# Minibinder variants against hydrogenase maturation protease

The target is hydrogenase maturation protease from Thermodesulfobacteriota.

Target sequence: MKGCIICIGNRFVAEDAAGLLVFDCLQAMQPLPHGIELIEGGLIGLNLLPLLEQGGRVVFVDAVKGFAEAGEVVLLDRQEILDTESQPHFDHGAGLPYVLAVLPQVCDGILPEEIVLLGLEGECTKQTIERAAAMSIAVAAHGLKGLR

Starting binder sequence: DTREERLQILKALIQKWKDEEVTSIRLWPQRLVDIREKYQSLLENPEETDLSPEEVIAAFEKFMADSMRNYPIKMANIKRIIAELTAEYEALL

In silico complex, binder last:
Amino acid sequence: MKGCIICIGNRFVAEDAAGLLVFDCLQAMQPLPHGIELIEGGLIGLNLLPLLEQGGRVVFVDAVKGFAEAGEVVLLDRQEILDTESQPHFDHGAGLPYVLAVLPQVCDGILPEEIVLLGLEGECTKQTIERAAAMSIAVAAHGLKGLR
Amino acid sequence: DTREERLQILKALIQKWKDEEVTSIRLWPQRLVDIREKYQSLLENPEETDLSPEEVIAAFEKFMADSMRNYPIKMANIKRIIAELTAEYEALL
């Protein structure tokens, strides 16, 4: 199964930079094992739909709030991601839960067999960023079940 | 003020879907070319796949058939989504 890591965020907003710090770490590790594709996703939006029509396993890496203690990494499966958003249109755009909710209706290719969010809570140390990068590779290669 | 905020959110989302509609139409012919070229490359480079030539051909035929069937459904669903968001926008005016 082909894996893809999509890192989300904004480098200029401290609360939203963690995903792109993980991207930088992963970029320095290129080439990634098992043919894992690395994508800098920037801000999430409908522009990511073509990346979600190729099947395989997709790991999103993003900053999160309210899931764990600051500095921790959390893993959410597709259903847990969908459960984090009750009203997508109040999200100031197409957030990740909204994109995943509409994806089956607007995919003319192959839906991913697995979607995982790797969330970084609060301010993270360099060590936590490096651990998140390693975790994202493991999940992209072997799936969430291998780490739970 | 909350109403105006909702109207701006809906307007932006409607435009994002209209842009996705245009992009999907524009990219569709090249997508069919790309699918064909991918499977032709596997036939010409059998070391790049574990599939037999017969399995590559079957996978290509399945992928093309599924894509051809799903594209009009996708486009109809995008149009429906735009229509529903537009109706919500107009109800708030």
């Amino acid at each position: 199964m082909k894996g893809c890591i999509i890192c989300i965020g904004n480098r200029f907003v401290a609360e939203d930079a963690a995903g792109l710090l993980v991207f930088d770490c992963l970029q320095a590790m290129q080439p990634l094992p098992h043919g894992i594709e690395l994508i800098e996703g920037g801000l999430i939006g409908l522009n990511l739909l073509p990346l979600l029509e190729q099947g395989g396993r997709v790991v999103f890496v993003d900053a999160v709030k309210g899931f764990a203690e600051a500095g921790e990494v959390v893993l959410l499966d597709r259903q847990e991601i969908l459960d984090t958003e009750s009203q997508p249109h109040f999200d100031h755009g197409a957030g990740l839960p909204y994109v995943l909710a509409v994806l089956p209706q607007v995919c003319d290719g192959i839906l991913p067999e697995e979607i995982v969010l790797l969330g970084l809570e609060g301010e993270c140390t360099k060590q936590t960023i490096e651990r998140a990068a390693a975790m994202s590779i493991a999940v992209a290669a072997h799936g969430l079940k291998g780490l739970r | 003020d909350t109403r105006e905020e909702r109207l701006q959110i809906l307007k932006a989302l409607i435009q994002k879907w209209k842009d996705e509609e245009v992009t999907s139409i524009r990219l569709w012919p090249q997508r069919l070319v790309d699918i064909r070229e991918k499977y032709q490359s596997l036939l010409e480079n059998p070391e790049e796949t574990d599939l037999s030539p017969e399995e590559v051909i079957a996978a290509f035929e399945k992928f093309m058939a599924d894509s051809m069937r799903n594209y009009p459904i996708k486009m109809a669903n995008i149009k429906r989504i735009i229509a529903e968001l537009t109706a919500e926008y107009e109800a708030l005016l």

Every structure and binding outcome here is a computed prediction, not a measurement.

## N77L

Flag on N77L: a large predicted affinity loss. Binder Asn77, on helix 2, rests against target Gln105 and hydrogen-bonds to its backbone. A leucine side chain cannot make that bond, which may be why the variant finds no reliable placement on the target. The starting sequence remains the working design.

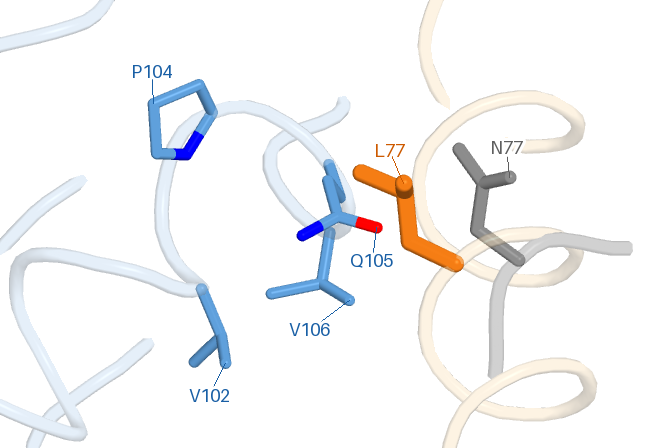
N77L overlaid on the earlier pose, with the old side chain gray, the new one orange, and target Val102, Pro104, Gln105 and Val106 blue. Throughout, dashed lines are the polar contacts of just the one model drawn; a bond that most other predictions lack is treated as absent in the text.

## R6I

With R6I in place, the binder is predicted to fall far short of the working design. Binder Arg6, on helix 1, has no lasting contact with the target, yet the isoleucine variant cannot be placed with confidence. The contacts do not explain this. Arg6 stays.

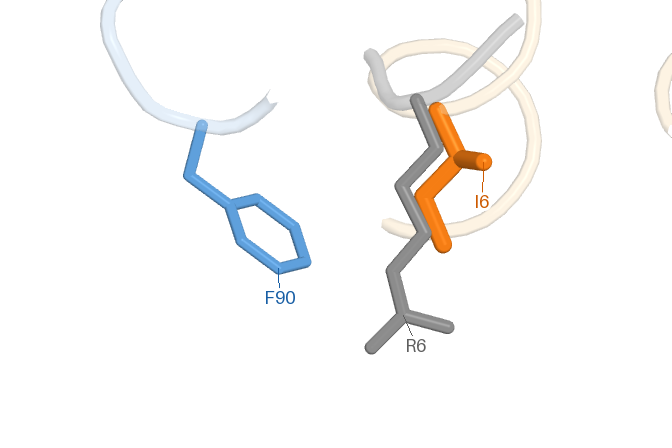
R6I overlaid on the earlier pose, with target Phe90.

## N70Y

The N70Y swap is expected to leave the binder much less able to bind. Binder Asn70, on helix 2, lies against target Asp108, and with tyrosine there no convincing complex forms. The ring may be too bulky to sit beside this target loop. The swap is dropped.

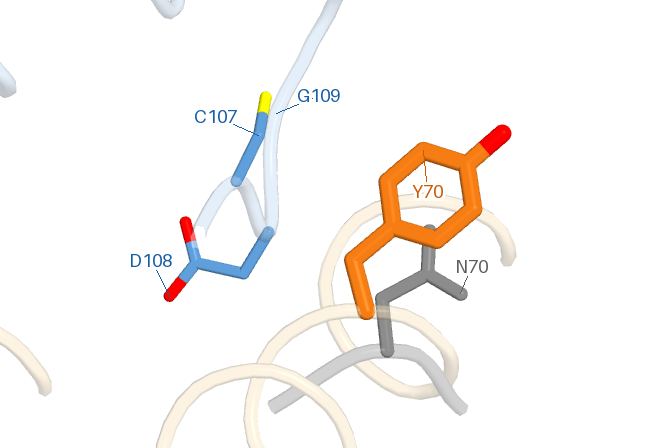
N70Y overlaid on the earlier pose, with target Cys107, Asp108 and Gly109.

## R31K/K74M

R31K/K74M is likely a major setback for predicted binding. Binder Arg31 on helix 1 and Lys74 on helix 2 each form salt bridges with target Glu53 and Asp108, and Lys74 also leans on target Val106. The variant has no dependable binding mode. Lysine keeps the charge at 31 with less reach, while methionine removes it at 74, so either swap could weaken the pairing. Neither is kept.

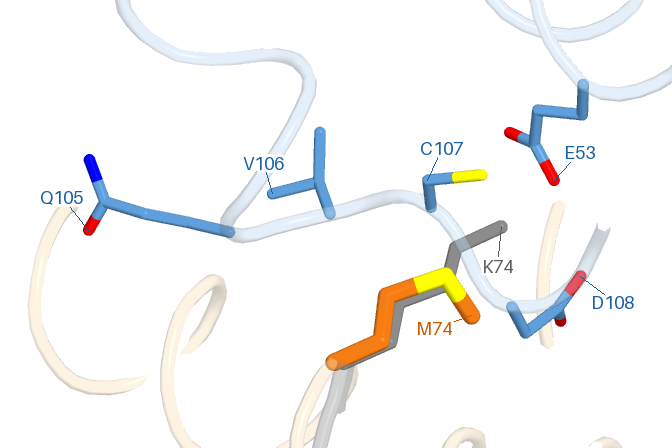
K74M overlaid on the earlier pose, with target Glu53, Val106 and Asp108.

## I73Q

For binding to the target, I73Q is predicted to be beneficial. At this position on binder helix 2, both isoleucine and glutamine only graze target Gln105, so the contacts offer no clear reason for the gain. Gln73 enters the working design.

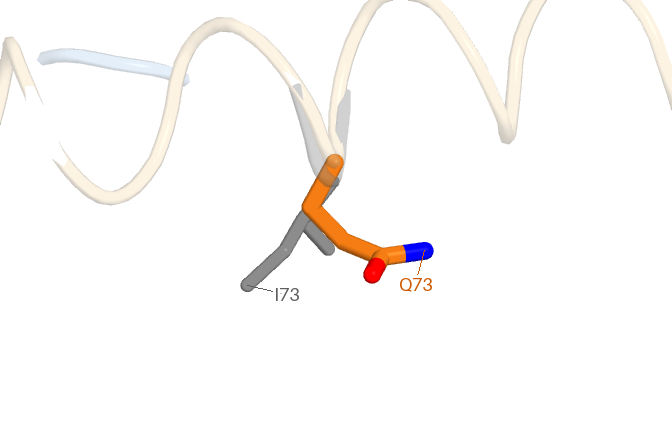
The I73Q swap, with no target residue near enough to draw.

## W17Y/N77Y

So here's the deal with W17Y/N77Y: it is modelled to bind far worse. Binder Trp17, on helix 1, nestles among target Leu46, Leu49, Tyr98, Val102 and Val106, and hydrogen-bonds to Tyr98. The variant yields no trustworthy complex. Tyrosine may cover this hydrophobic patch less fully, but the second swap also replaces binder Asn77, which bonds to the backbone of target Gln105. The effects cannot be separated, and both swaps are dropped.

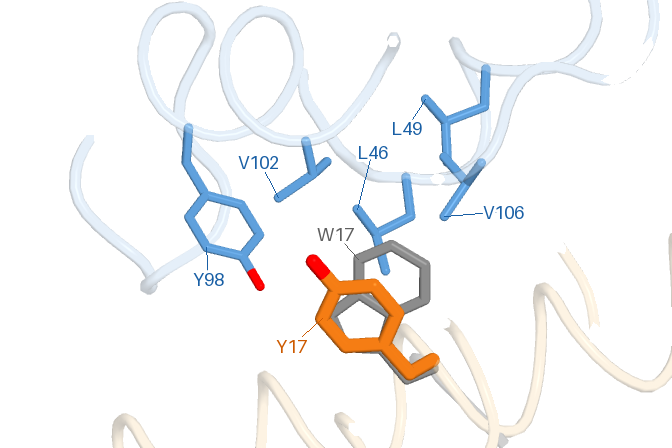
W17Y overlaid on the earlier pose, with target Leu46, Leu49, Tyr98, Val102 and Val106.

## L13V

Flag on L13V: a steep drop in predicted affinity. Binder Leu13, on helix 1, sits against target Gly93 and Tyr98, whereas the valine variant has no settled placement. Valine is shorter and less favorable in a helix, so it may fail to reach that surface or may unsettle the helix. Leu13 stays.

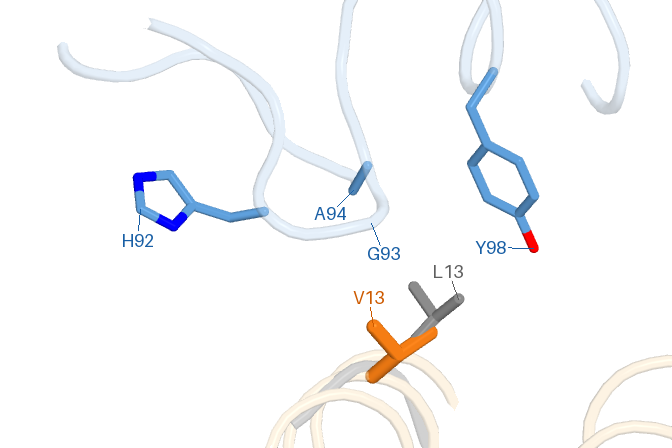
L13V overlaid on the earlier pose, with target Gly93, Ala94 and Tyr98.

## K16E

With K16E in place, the binder is predicted to outperform the working design. Binder Lys16, on helix 1, only brushes target Leu46. Glu16 hydrogen-bonds to the backbone of target Leu46 and Ala94 and fits against Leu46 and Gly93. A carboxylate can accept hydrogen bonds from backbone NH groups, which lysine's side chain cannot, and this probably explains the gain. Glu16 is carried forward.

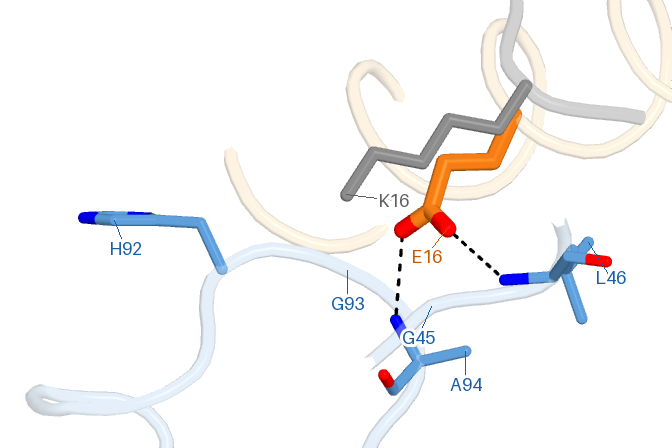
The K16E swap, with target Leu46, Gly93 and Ala94.

## R31L/K74L

The R31L/K74L pair is expected to leave the binder far less able to bind. Leucines cannot replace the salt bridges from binder Arg31 and Lys74 to target Glu53 and Asp108, and no credible complex emerges. Together with R31K/K74M, this suggests that the acidic patch needs positive partners, though neither position is tested alone. Both original residues stay.

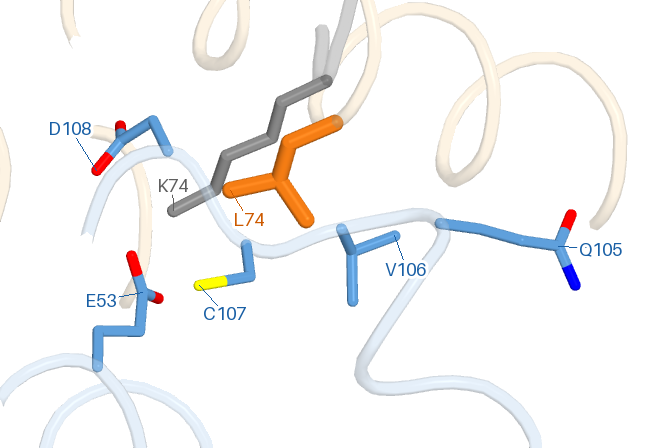
K74L overlaid on the earlier pose, with target Glu53, Val106 and Asp108.

## K74V/N77Q

K74V/N77Q is likely a severe setback for modelled binding. Valine removes the charge that binder Lys74 offers target Glu53 and Asp108. Glutamine keeps the amide of binder Asn77, but its extra length may spoil the bond to the backbone of target Gln105. The variant's position on the target is too uncertain to check either idea, and neither swap is kept.

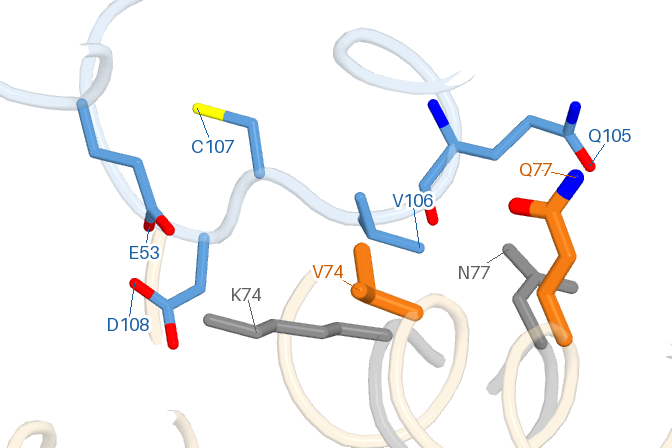
K74V/N77Q overlaid on the earlier pose, with target Glu53, Gln105, Val106 and Asp108.

## E16H

For binding to the target, E16H is computed to be harmful. Binder His16 still touches target Leu46 but lacks glutamate's backbone bonds to target Leu46 and Ala94. The binder shifts: its Trp17 leaves target Leu49 and Tyr98, and its Glu20 leaves Leu49, although its Arg31 gains a bond to the backbone of target Asp108. Glu16 appears to hold helix 1 in position, and it stays.

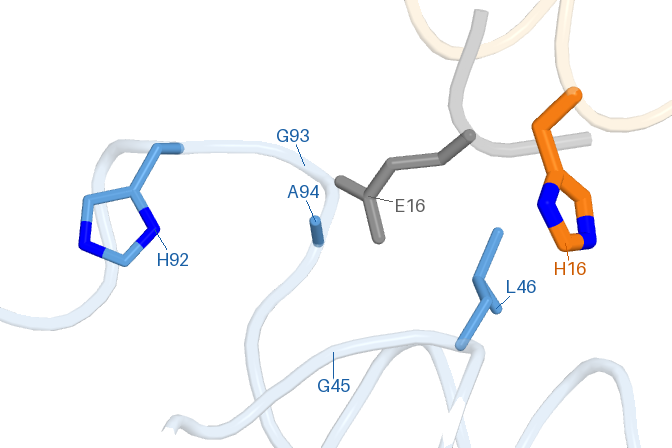
The E16H swap, with target Leu46, Gly93 and Ala94.

## W17L/Y71N

The deal with W17L/Y71N is that its predicted binding is much weaker. Of the target patch that binder Trp17 covers, Leu17 reaches only Leu46. On helix 2, binder Tyr71 rests on target Asp108, which Asn71 hardly reaches. The binder moves and picks up contacts elsewhere, but its Glu16 loses the bond to target Ala94. Losing either aromatic side chain could contribute, and both are retained.

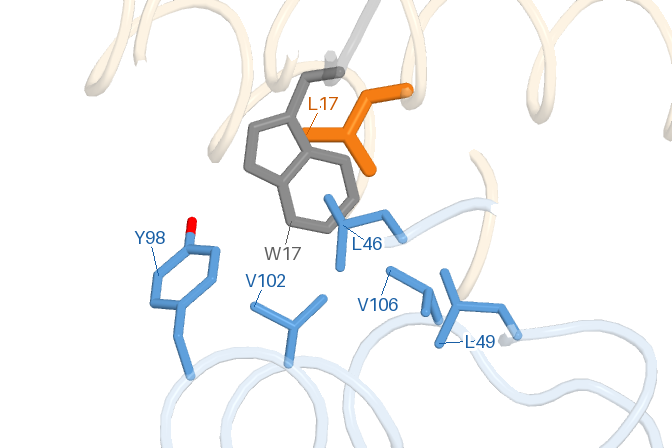
The W17L swap, with target Leu46, Leu49, Tyr98, Val102 and Val106.

## N70S

Flag on N70S: a predicted affinity loss. Binder Ser70 hydrogen-bonds to target Asp108 where Asn70 rested against it. However, the binder loses the Arg31 salt bridge to target Glu53, the Phe63 contact with target Ile110 and the Ser67 bond to the backbone of target Asp108, while Arg31 gains a bond to that backbone. Since both tyrosine and serine fare worse, asparagine's intermediate size may suit this spot. Asn70 stays.

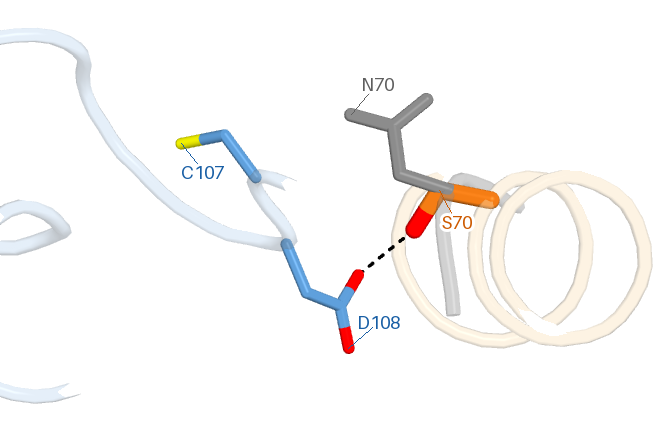
The N70S swap, with target Cys107 and Asp108.

## I9Y/F63Q

With I9Y/F63Q in place, the binder is predicted to outperform the working design by a wide margin. On helix 1, binder Ile9 touches target Pro88, and the larger Tyr9 reaches target Gly93 as well. On helix 2, binder Gln63 lies against target Ile110, as Phe63 did. Binder Arg31 loses some packing against target Asp108. Wider coverage of the loop by tyrosine is a plausible cause, but neither swap is tested alone. Both are carried forward.

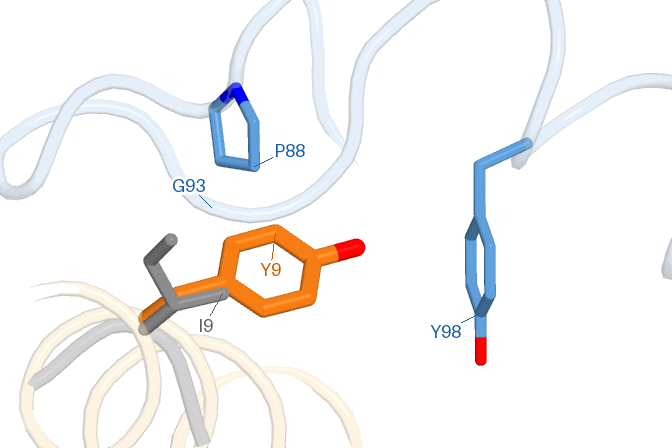
The I9Y swap, with target Pro88, Gly93 and Tyr98.

## Q73I

The Q73I swap is expected to leave the binder about as able to bind as before. Neither residue at binder position 73 holds a consistent target contact. Glutamine's earlier advantage does not show here, so it may depend on the surrounding sequence. The working design keeps Gln73.

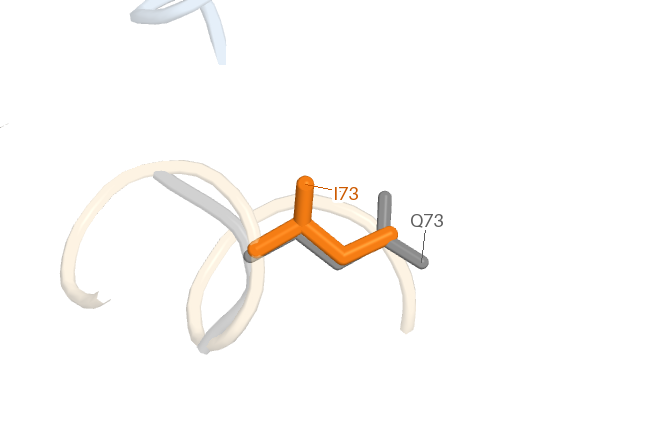
The Q73I swap, with no target residue near enough to draw.

## Q63L

Q63L is likely a setback for predicted binding. Binder Gln63 rests on target Ile110, which Leu63 only skims. The binder's Tyr9 also loses target Pro88, although its Ala12 and Arg31 gain packing against target His92 and Asp108, respectively. Phenylalanine and glutamine both reach Ile110, so reach may matter more here than hydrophobicity. Gln63 stays.

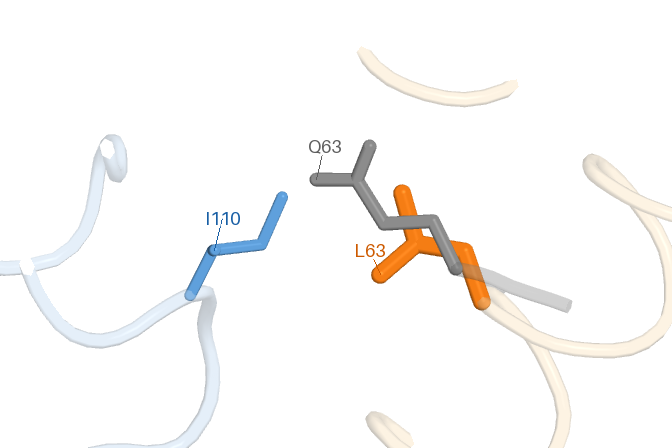
The Q63L swap, with target Ile110.

## D1M/E20L

For binding to the target, D1M/E20L is predicted to be beneficial. At the binder's N-terminus, Asp1 has no stable partner, whereas Met1 lies against target Phe90. On helix 1, binder Glu20 touches target Leu49 but sits near the like charge of target Glu53. Leu20 removes that charge and contacts target Leu49 and Pro50. Binder Tyr9 and Trp17 lose target Pro88 and Leu49, respectively. New hydrophobic contact and reduced repulsion could each help, and both swaps are kept.

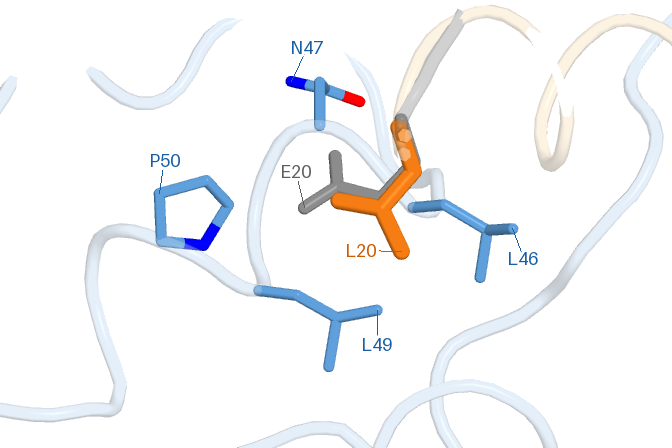
The E20L swap, with target Leu46, Asn47, Leu49 and Pro50.

## D1M/I9Y/K16E/E20L/F63Q/I73Q

This combination is the best design of the series. It ranks far above the start in predicted binding, and its interface is modelled with confidence.

Final binder sequence: MTREERLQYLKALIQEWKDLEVTSIRLWPQRLVDIREKYQSLLENPEETDLSPEEVIAAFEKQMADSMRNYPQKMANIKRIIAELTAEYEALL

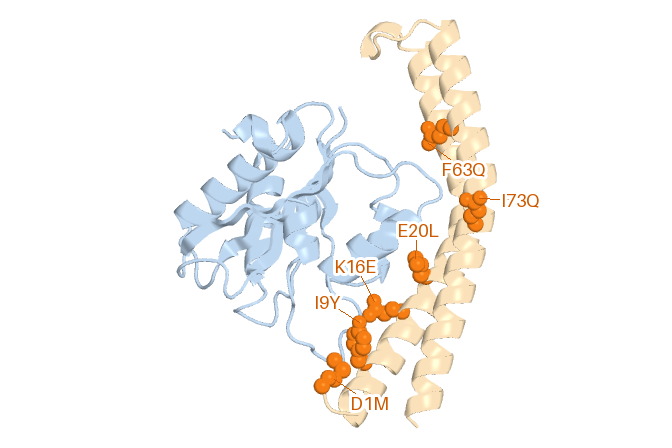
The final complex, with the target pale blue, the binder pale orange and the side chains that differ from the start as orange spheres.

## What this target wants from a binder

Along binder helix 1, the predictions favor substantial hydrophobic side chains: Trp17 against target Leu46, Tyr98, Val102 and Val106, and Leu13 against target Ala94 and Tyr98. Beside them, binder Glu16 bonds to the target backbone. Binder Met1, Tyr9 and Leu20 extend the packing, though each is supported only as part of a pair.

Around target Glu53 and the loop bearing Asp108, the predictions favor charged and polar partners. Binder Arg31 and Lys74 supply the salt bridges, with Asn70 and Tyr71 alongside, while Asn77 bonds to the backbone of target Gln105. Binder position 63 appears to need enough reach to meet target Ile110.

The predictions disfavor smaller side chains at binder positions 13 and 17, lysine or histidine at 16, neutralizing the 31 and 74 pair, and the tested replacements for Asn70 and Asn77. An acid at 20 may also be worth avoiding. Finally, as binder Arg6 shows, a position without steady target contact is not necessarily free to change.